Side-chain swaps in an antibody Fv modelled against a TYRO3-like receptor

The target was a tyrosine-protein kinase receptor TYRO3-like protein from Clupeocephala, possibly a single domain of it.

Target sequence: MEVSLCILLFLLHFNEGIHGVRFTKNPSNQTVTQGNMVRLGCAFEGLSEPEIIWMKDGEKLFSTDQMYITLDPHHWETFHSVKSVQQQDAGKYWCEVEYHGTIISSEPAWITVEGMSLKPKVH

Starting Fv, numbered sequentially along each chain: VH: EVQLVQSGAEVKKPGASVKVSCKASGYTFTDYNMHWVRQAPGQGLEWMGRIYPGSGNTNYAQKFQGRVTMTRDTSISTAYMELSRLRSDDTAVYYCARSPLKYWGQGTLVTVSS VL: QSVLTQPPSVSEAPRQRVTISCSGSSSLIEDGDVHWYQQLPGKAPKLLIYYDKRRAAGVSDRFSGSKSGTSASLAISGLQSEDEADYYCAAKDSNLDVWVFGGGTKLTVL

In silico complex, binder last:
Amino acid sequence: MEVSLCILLFLLHFNEGIHGVRFTKNPSNQTVTQGNMVRLGCAFEGLSEPEIIWMKDGEKLFSTDQMYITLDPHHWETFHSVKSVQQQDAGKYWCEVEYHGTIISSEPAWITVEGMSLKPKVH
Amino acid sequence: EVQLVQSGAEVKKPGASVKVSCKASGYTFTDYNMHWVRQAPGQGLEWMGRIYPGSGNTNYAQKFQGRVTMTRDTSISTAYMELSRLRSDDTAVYYCARSPLKYWGQGTLVTVSS
Amino acid sequence: QSVLTQPPSVSEAPRQRVTISCSGSSSLIEDGDVHWYQQLPGKAPKLLIYYDKRRAAGVSDRFSGSKSGTSASLAISGLQSEDEADYYCAAKDSNLDVWVFGGGTKLTVL
């Protein structure tokens, strides 16, 4: 009885966290040669038109990409792109959504920037 | 618990330099920007610049470009702000603050007088 | 030379509502993010509102933020004597990696 109730309460708590609202896609670590493009992605489920923001080093980024609805109107994807990565673009990146006064964060990813491309670029 | 503890008050003469320290604890020091903000007596808050301790990258307010240097020592989780060629109007309380300017140090009074 | 402009002072009676305005360029307000700070005498600033309307943890729901065009507002309802403080807006420029503070507003609760 008490074990079954604890399991039920535990499952309800996990289900609210899993099924209610959550990130379904997190950004991944990337090592990028300076001057090349990098694109990070996040996806979130459980809200219609969530406000997904990108974070870098603890501060909000101004996204260059639009949010995209998936096939589910409660499942949205967004991207952050840097067309020509520079050393200042290295750092820690993640996404956030505010839900009922609580901040839900994606797993973080680190962008590492290595030296200039070894191949000449054509203008 | 995030804490930022700054070095003590300083008295300097015009033309000198000052270096204020900010020791961080309660979080991963290298993961968040550290900002420096000053406040002259009876005046408002003025942003000076920031450093990302993970790489050492900095960005300074144009007003302070050429006079301010922000550094860090990751081995002791400490950020530094150095302001050179001090003038009397540099008298202020200097704060460190962790991004997004949520956690603040206690402030360091720097007095510049002849 | 980005500037955020606030009224130097506002006053209102206890239990009433007050708003504090903050105006600036489109890159600071309209396309940027606005934050609000409370500063009690002799204390470091305390974050109230960030990213226009998000309330910091532990901040009363009497505080709210909004923006329209190039103007942002901090609203304080149910005014109490402990709300007497200096209030600052701040913004990170959407085009530059710089922050700007407003000149501050002294709130008096009459």

All structures and binding effects here were computed, and none was observed experimentally.

1. Heavy Y52D replaced a CDR-H2 tyrosine that hydrogen-bonded to target D57 and lay against D57 and G91. Following this swap, the complex was predicted to be less stable. The mutant could not be placed reliably. Aspartate probably gave up useful ring contact while bringing a negative charge close to an acidic target residue.

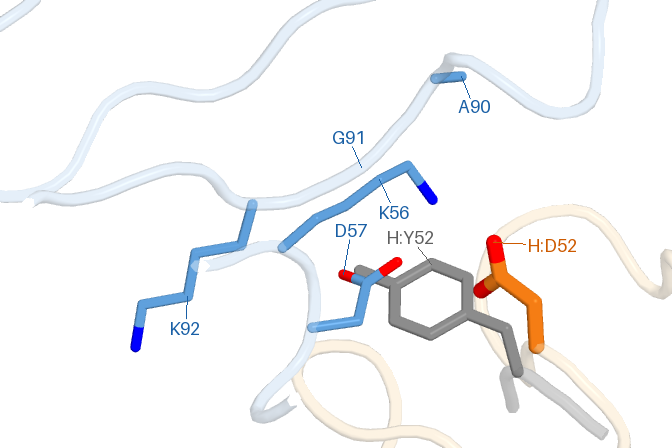
Heavy Y52D near target D57, G91 and K92, with the old side chain gray, the new one orange and target residues blue. Throughout, dashed lines are the polar contacts of just the one model drawn; only those that persist from model to model count as bonds in the text.

2. Heavy N33Y changed a CDR-H1 asparagine that made a backbone-to-backbone hydrogen bond with target D57 and both touched and hydrogen-bonded to target E59. With this swap, predicted binding came out far weaker than for the parent, the best design so far. No dependable binding mode emerged. Tyrosine may have been too bulky to bond to E59 while letting the backbones meet.

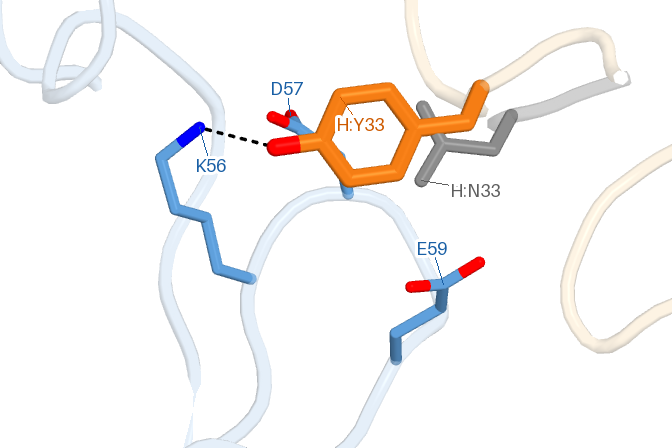
Heavy N33Y beside target K56, D57 and E59.

3. Heavy S99A + light D31T was examined. Heavy S99, in CDR-H3, hydrogen-bonded to the backbone of target D57 and rested against G58 and E59, while light D31, in CDR-L1, only grazed target F62. Predicted binding was enhanced, and this mutant became the parent. Alanine kept the G58 and E59 contacts without the hydrogen bond, and threonine still grazed F62. A methyl group may have suited the site, or shedding a negative charge may have helped against an acidic surface, but the swaps were not separated.

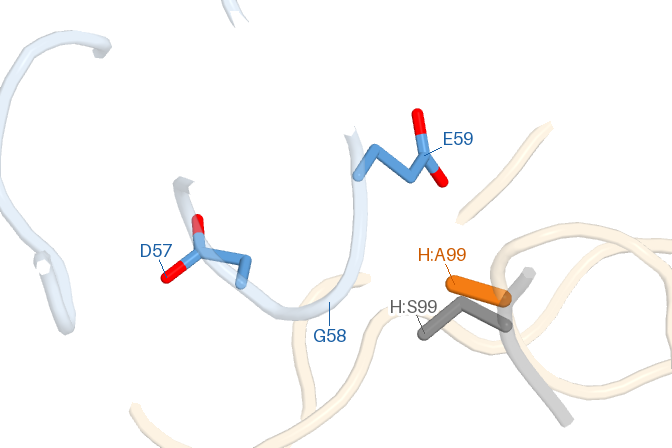
Heavy S99A with target D57, G58 and E59.

4. Light Y51F removed the hydroxyl from a CDR-L2 tyrosine that leaned on target I53 and K60 and hydrogen-bonded to the K60 backbone. For this mutant, predicted affinity fell relative to the parent. Phenylalanine retained the ring contacts but lost the hydrogen bond, suggesting that a polar tip was useful here.

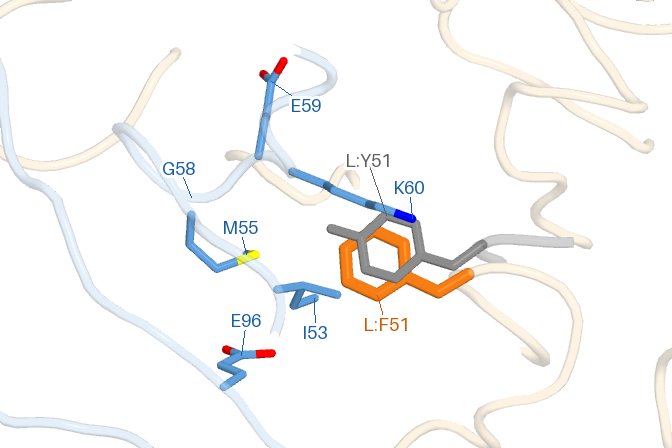
Light Y51F among target I53, M55, K60 and E96.

5. Heavy P100L + light D33N changed a CDR-H3 proline that skimmed target G58 and E59, and a CDR-L1 aspartate that touched target F62 and K60 and formed a salt bridge with the latter. The modelled interaction suffered greatly. Leucine made a backbone hydrogen bond to E59, asparagine kept only a hydrogen bond to K60, and light Y51 lost target I53. Breaking the charge pair was a plausible cause, as was freeing a loop that proline had stiffened.

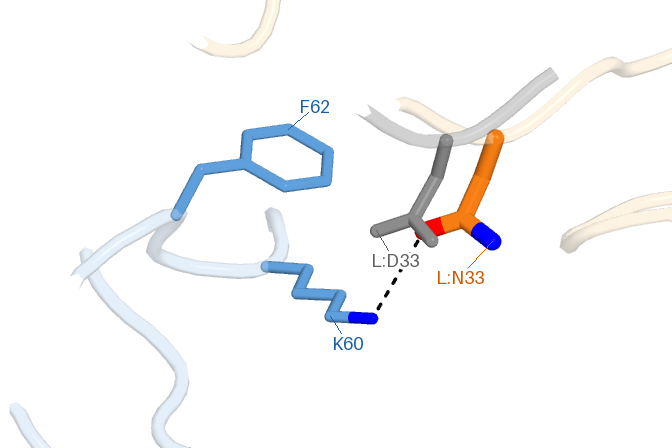
Light D33N next to target K60 and F62.

6. Heavy Y32L replaced a CDR-H1 tyrosine that sat against target G58 and W94. Following the swap, the complex was predicted to be more stable, and the mutant became the parent. Leucine made only faint contact with target D57, G58 and W94, so the contacts did not explain the gain. A smaller side chain perhaps let the neighboring residues settle better.

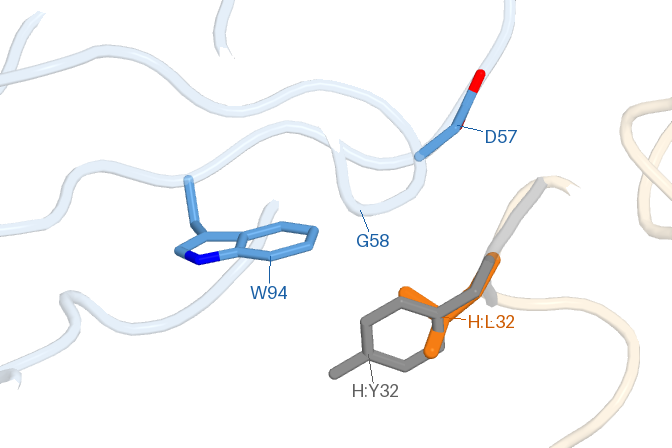
Heavy Y32L with target D57, G58 and W94.

7. Heavy D31Q neutralized a CDR-H1 aspartate that lay against target K92, on a strand, and formed a salt bridge with it. With this swap, computed binding came out much weaker than for the parent. The model found no trustworthy arrangement of the complex. Glutamine can accept hydrogen bonds but cannot balance a lysine's charge, which probably mattered here.

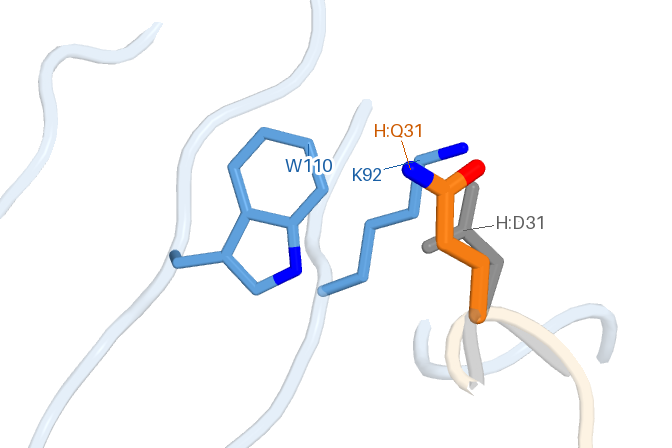
Heavy D31Q near target K92 and W110, with the mutant overlaid on the parent's pose.

8. Heavy S55N + light S94A was tested. Heavy S55, in CDR-H2, had no consistent target contact, and light S94, in CDR-L3, rested on target F62. Predicted binding was enhanced, and both swaps were carried into a new parent. Asparagine just reached target A90 and G91, alanine stayed on F62, and heavy N57 gained contact with target Q88. Either the extra reach of CDR-H2 or a less polar partner for the phenyl ring could have helped.

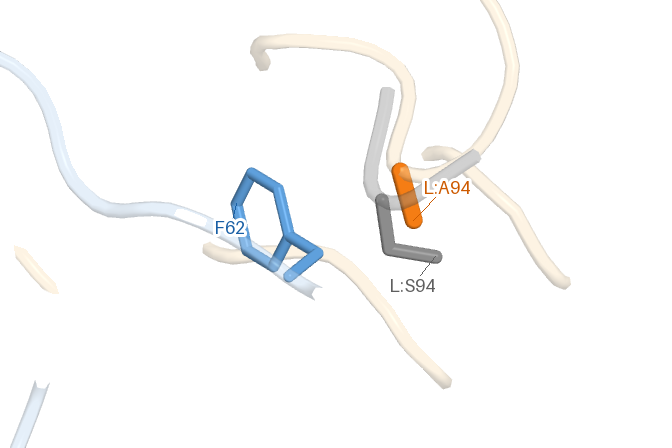
Light S94A beside target F62.

9. Light R54H + K92Y replaced two basic residues. Light R54, in CDR-L2, formed salt bridges with target E51 and E98, while light K92, in CDR-L3, formed one with target E59 and touched F62. Predicted affinity fell sharply relative to the parent. Histidine still touched E98 and tyrosine touched E59, but the salt bridges vanished. Heavy N33 also lost its packing against E59, and light D33 its contact with F62. Leaving the glutamates without charged partners was the likely cost, though neither swap could be blamed alone.

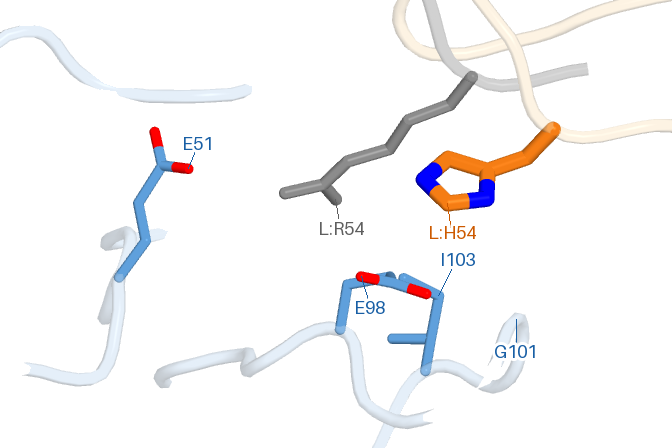
Light R54H with target E51, E98 and I103.

10. Heavy N55S + A99G restored the serine where asparagine brushed target A90 and G91, and removed the alanine methyl lying against target G58 and E59. The predicted interaction suffered badly. The mutant had no credible docked position. Glycine may have left a gap and loosened CDR-H3, although the reversal at heavy 55 could also have contributed.

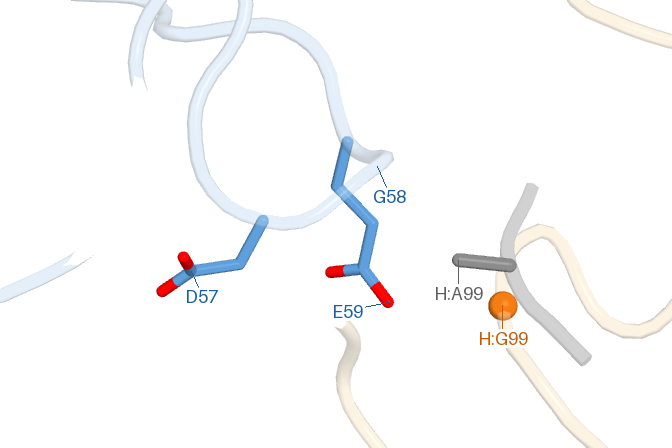
Heavy A99G facing target D57, G58 and E59.

11. Heavy A99G + light W99Y combined the same glycine swap with replacement of a CDR-L3 tryptophan that touched and hydrogen-bonded to target E59. Following these swaps, the modelled complex was far less stable. Glycine scarcely reached target G58 and E59, tyrosine touched E59 without the hydrogen bond, and heavy N57 lost target Q88. Gains elsewhere did not compensate: light Y51 met target M55 and bonded to the K60 backbone, and light R54 paired with target E96. Both mutants carrying A99G had fared poorly, hinting that the methyl mattered, but it was never removed alone.

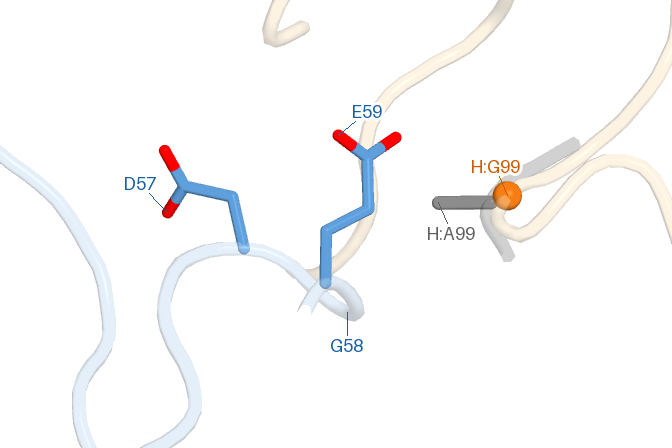
Heavy A99G alongside target D57, G58 and E59.

12. Heavy Y52W + light K92L enlarged the ring lying against target D57 and G91 and replaced the lysine that paired with target E59 and touched F62. With these swaps, predicted binding came out far weaker than for the parent. The placement of the Fv was uncertain. Tryptophan may have crowded its site, and leucine could not offset the charge of E59. This mutant and mutant 9 both removed that lysine, pointing to its importance without isolating it.

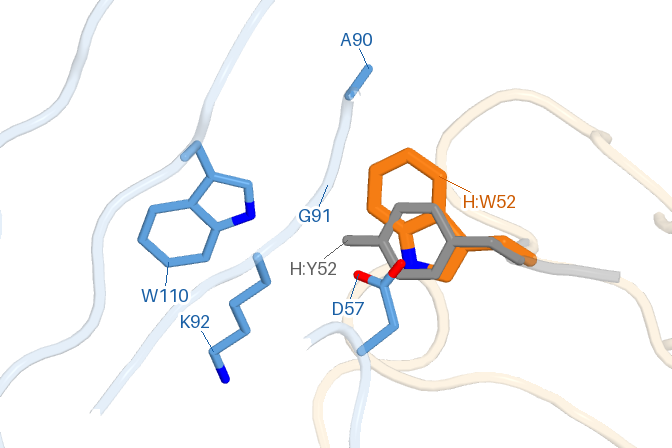
Heavy Y52W near target D57, A90, G91 and K92.

13. Light G32S added a side chain to a CDR-L1 glycine that made only glancing contact with target F62. Predicted binding was essentially unaffected, and the parent was kept. Serine met F62 more fully, but a small polar group presumably had little to offer a phenyl ring.

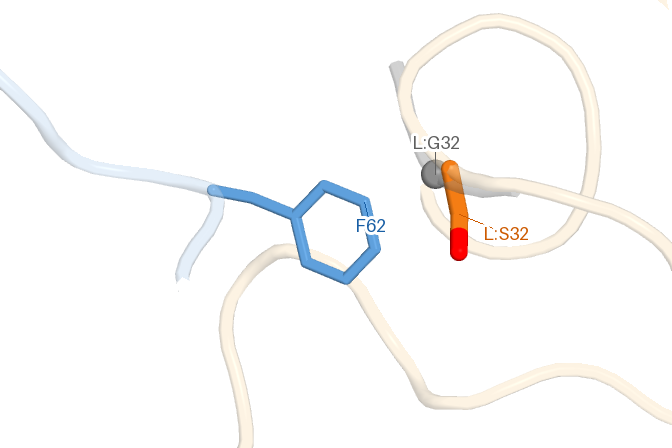
Light G32S next to target F62.

14. Heavy H35K + light A94M changed a CDR-H1 histidine that hydrogen-bonded to target E59 and the alanine resting on target F62. For this mutant, computed affinity fell steeply. Lysine formed a salt bridge with E59 and methionine still touched F62, but heavy N57 lost target Q88 and light D33 lost F62. One or both longer side chains may have disturbed the fit. An added salt bridge was no guarantee of a better prediction.

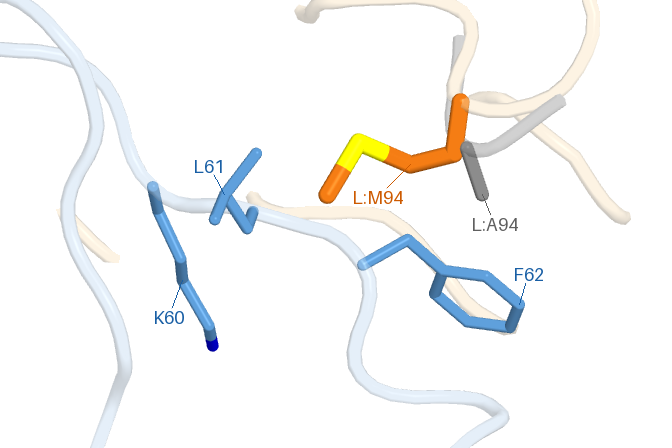
Light A94M with target K60, L61 and F62.

15. Heavy N33I + light R54Q replaced the asparagine bonded to target D57 and E59 and the arginine paired with target E51 and E98. The predicted interaction suffered severely. No convincing complex was obtained. Isoleucine had no polar group for E59, and glutamine had no charge for the other glutamates. Either loss fitted the earlier results at these positions.

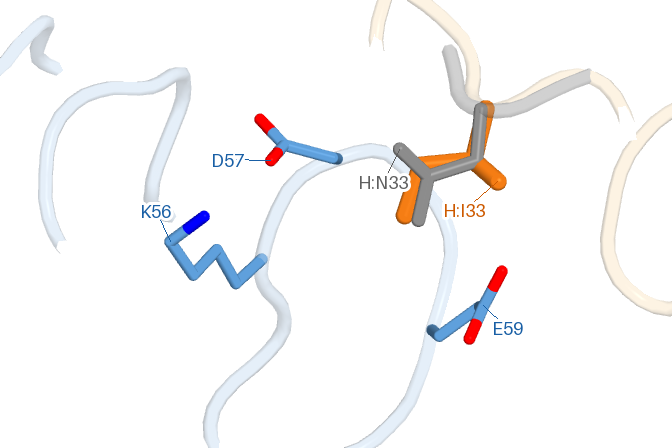
Heavy N33I near target D57 and E59, with the mutant superimposed on the parent's pose.

16. Heavy N57H + light Y51R altered a CDR-H2 asparagine that hydrogen-bonded to the backbone of target Q87 and touched Q88, both in a helix, and the tyrosine leaning on target I53 and K60. Following these swaps, the modelled complex was about equally stable, and the parent stayed. Histidine kept only the Q88 contact, while arginine exchanged the ring contacts for a salt bridge with target E96. Gains and losses may have cancelled.

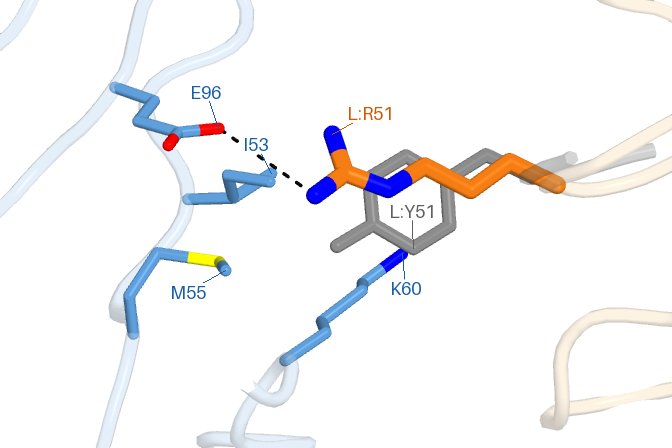
Light Y51R among target I53, M55, K60 and E96.

17. Heavy D31Y put an aromatic ring in place of the aspartate that formed a salt bridge with target K92. With this swap, predicted binding came out far weaker than for the parent. The mutant could not be positioned with confidence. Glutamine and tyrosine differ in shape but are both neutral, so their shared result suggested that the negative charge was what counted.

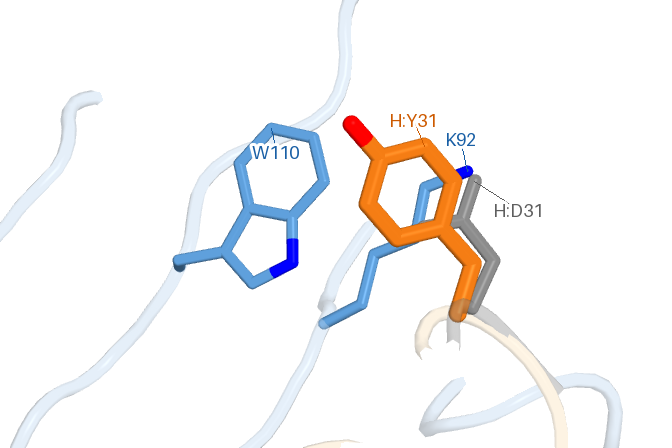
Heavy D31Y near target K92 and W110, with the mutant laid over the parent's pose.

The best design overall was mutant 8, carrying heavy Y32L + S55N + S99A and light D31T + S94A. It was predicted to bind far better than the starting Fv, and its interface was modelled with confidence.

Final sequence: VH: EVQLVQSGAEVKKPGASVKVSCKASGYTFTDLNMHWVRQAPGQGLEWMGRIYPGNGNTNYAQKFQGRVTMTRDTSISTAYMELSRLRSDDTAVYYCARAPLKYWGQGTLVTVSS VL: QSVLTQPPSVSEAPRQRVTISCSGSSSLIETGDVHWYQQLPGKAPKLLIYYDKRRAAGVSDRFSGSKSGTSASLAISGLQSEDEADYYCAAKDANLDVWVFGGGTKLTVL

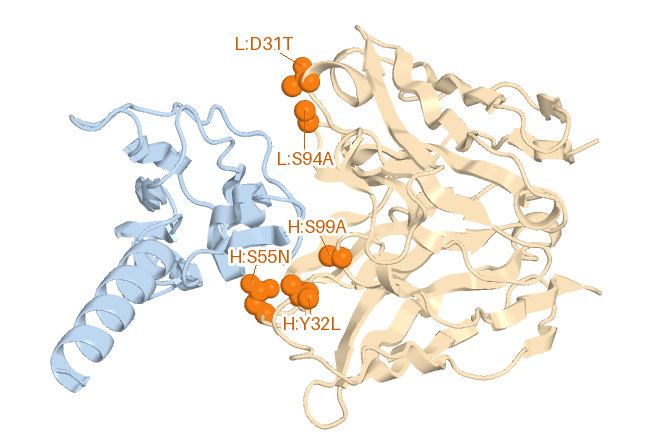
The whole final complex, with the target pale blue, the Fv pale orange and side chains that differ from the start as orange spheres.

The predictions favored a binder built around the target loop from D57 to F62. Target E59 was the hub, taking hydrogen bonds from heavy N33, heavy H35 and light W99 and a salt bridge from light K92. Around it, the models preferred matched charges: aspartate at heavy 31 for target K92, aspartate at light 33 for target K60, and arginine at light 54 for target E51 and E98. Support was most direct at heavy 31 and heavy 33, which were swapped singly.

The favored packing residues were tyrosine at heavy 52 against target D57 and G91, tyrosine over phenylalanine at light 51, and leucine over tyrosine at heavy 32. Alanines at heavy 99 and light 94, asparagine at heavy 55 and threonine at light 31 belonged to favorable pairs, without individual proof. The predictions argued against removing those matched charges, placing an acid at heavy 52 beside target D57, putting bulky or nonpolar groups at heavy 33 and, less certainly, trimming heavy 99 to glycine or lengthening the side chains at heavy 35 and light 94.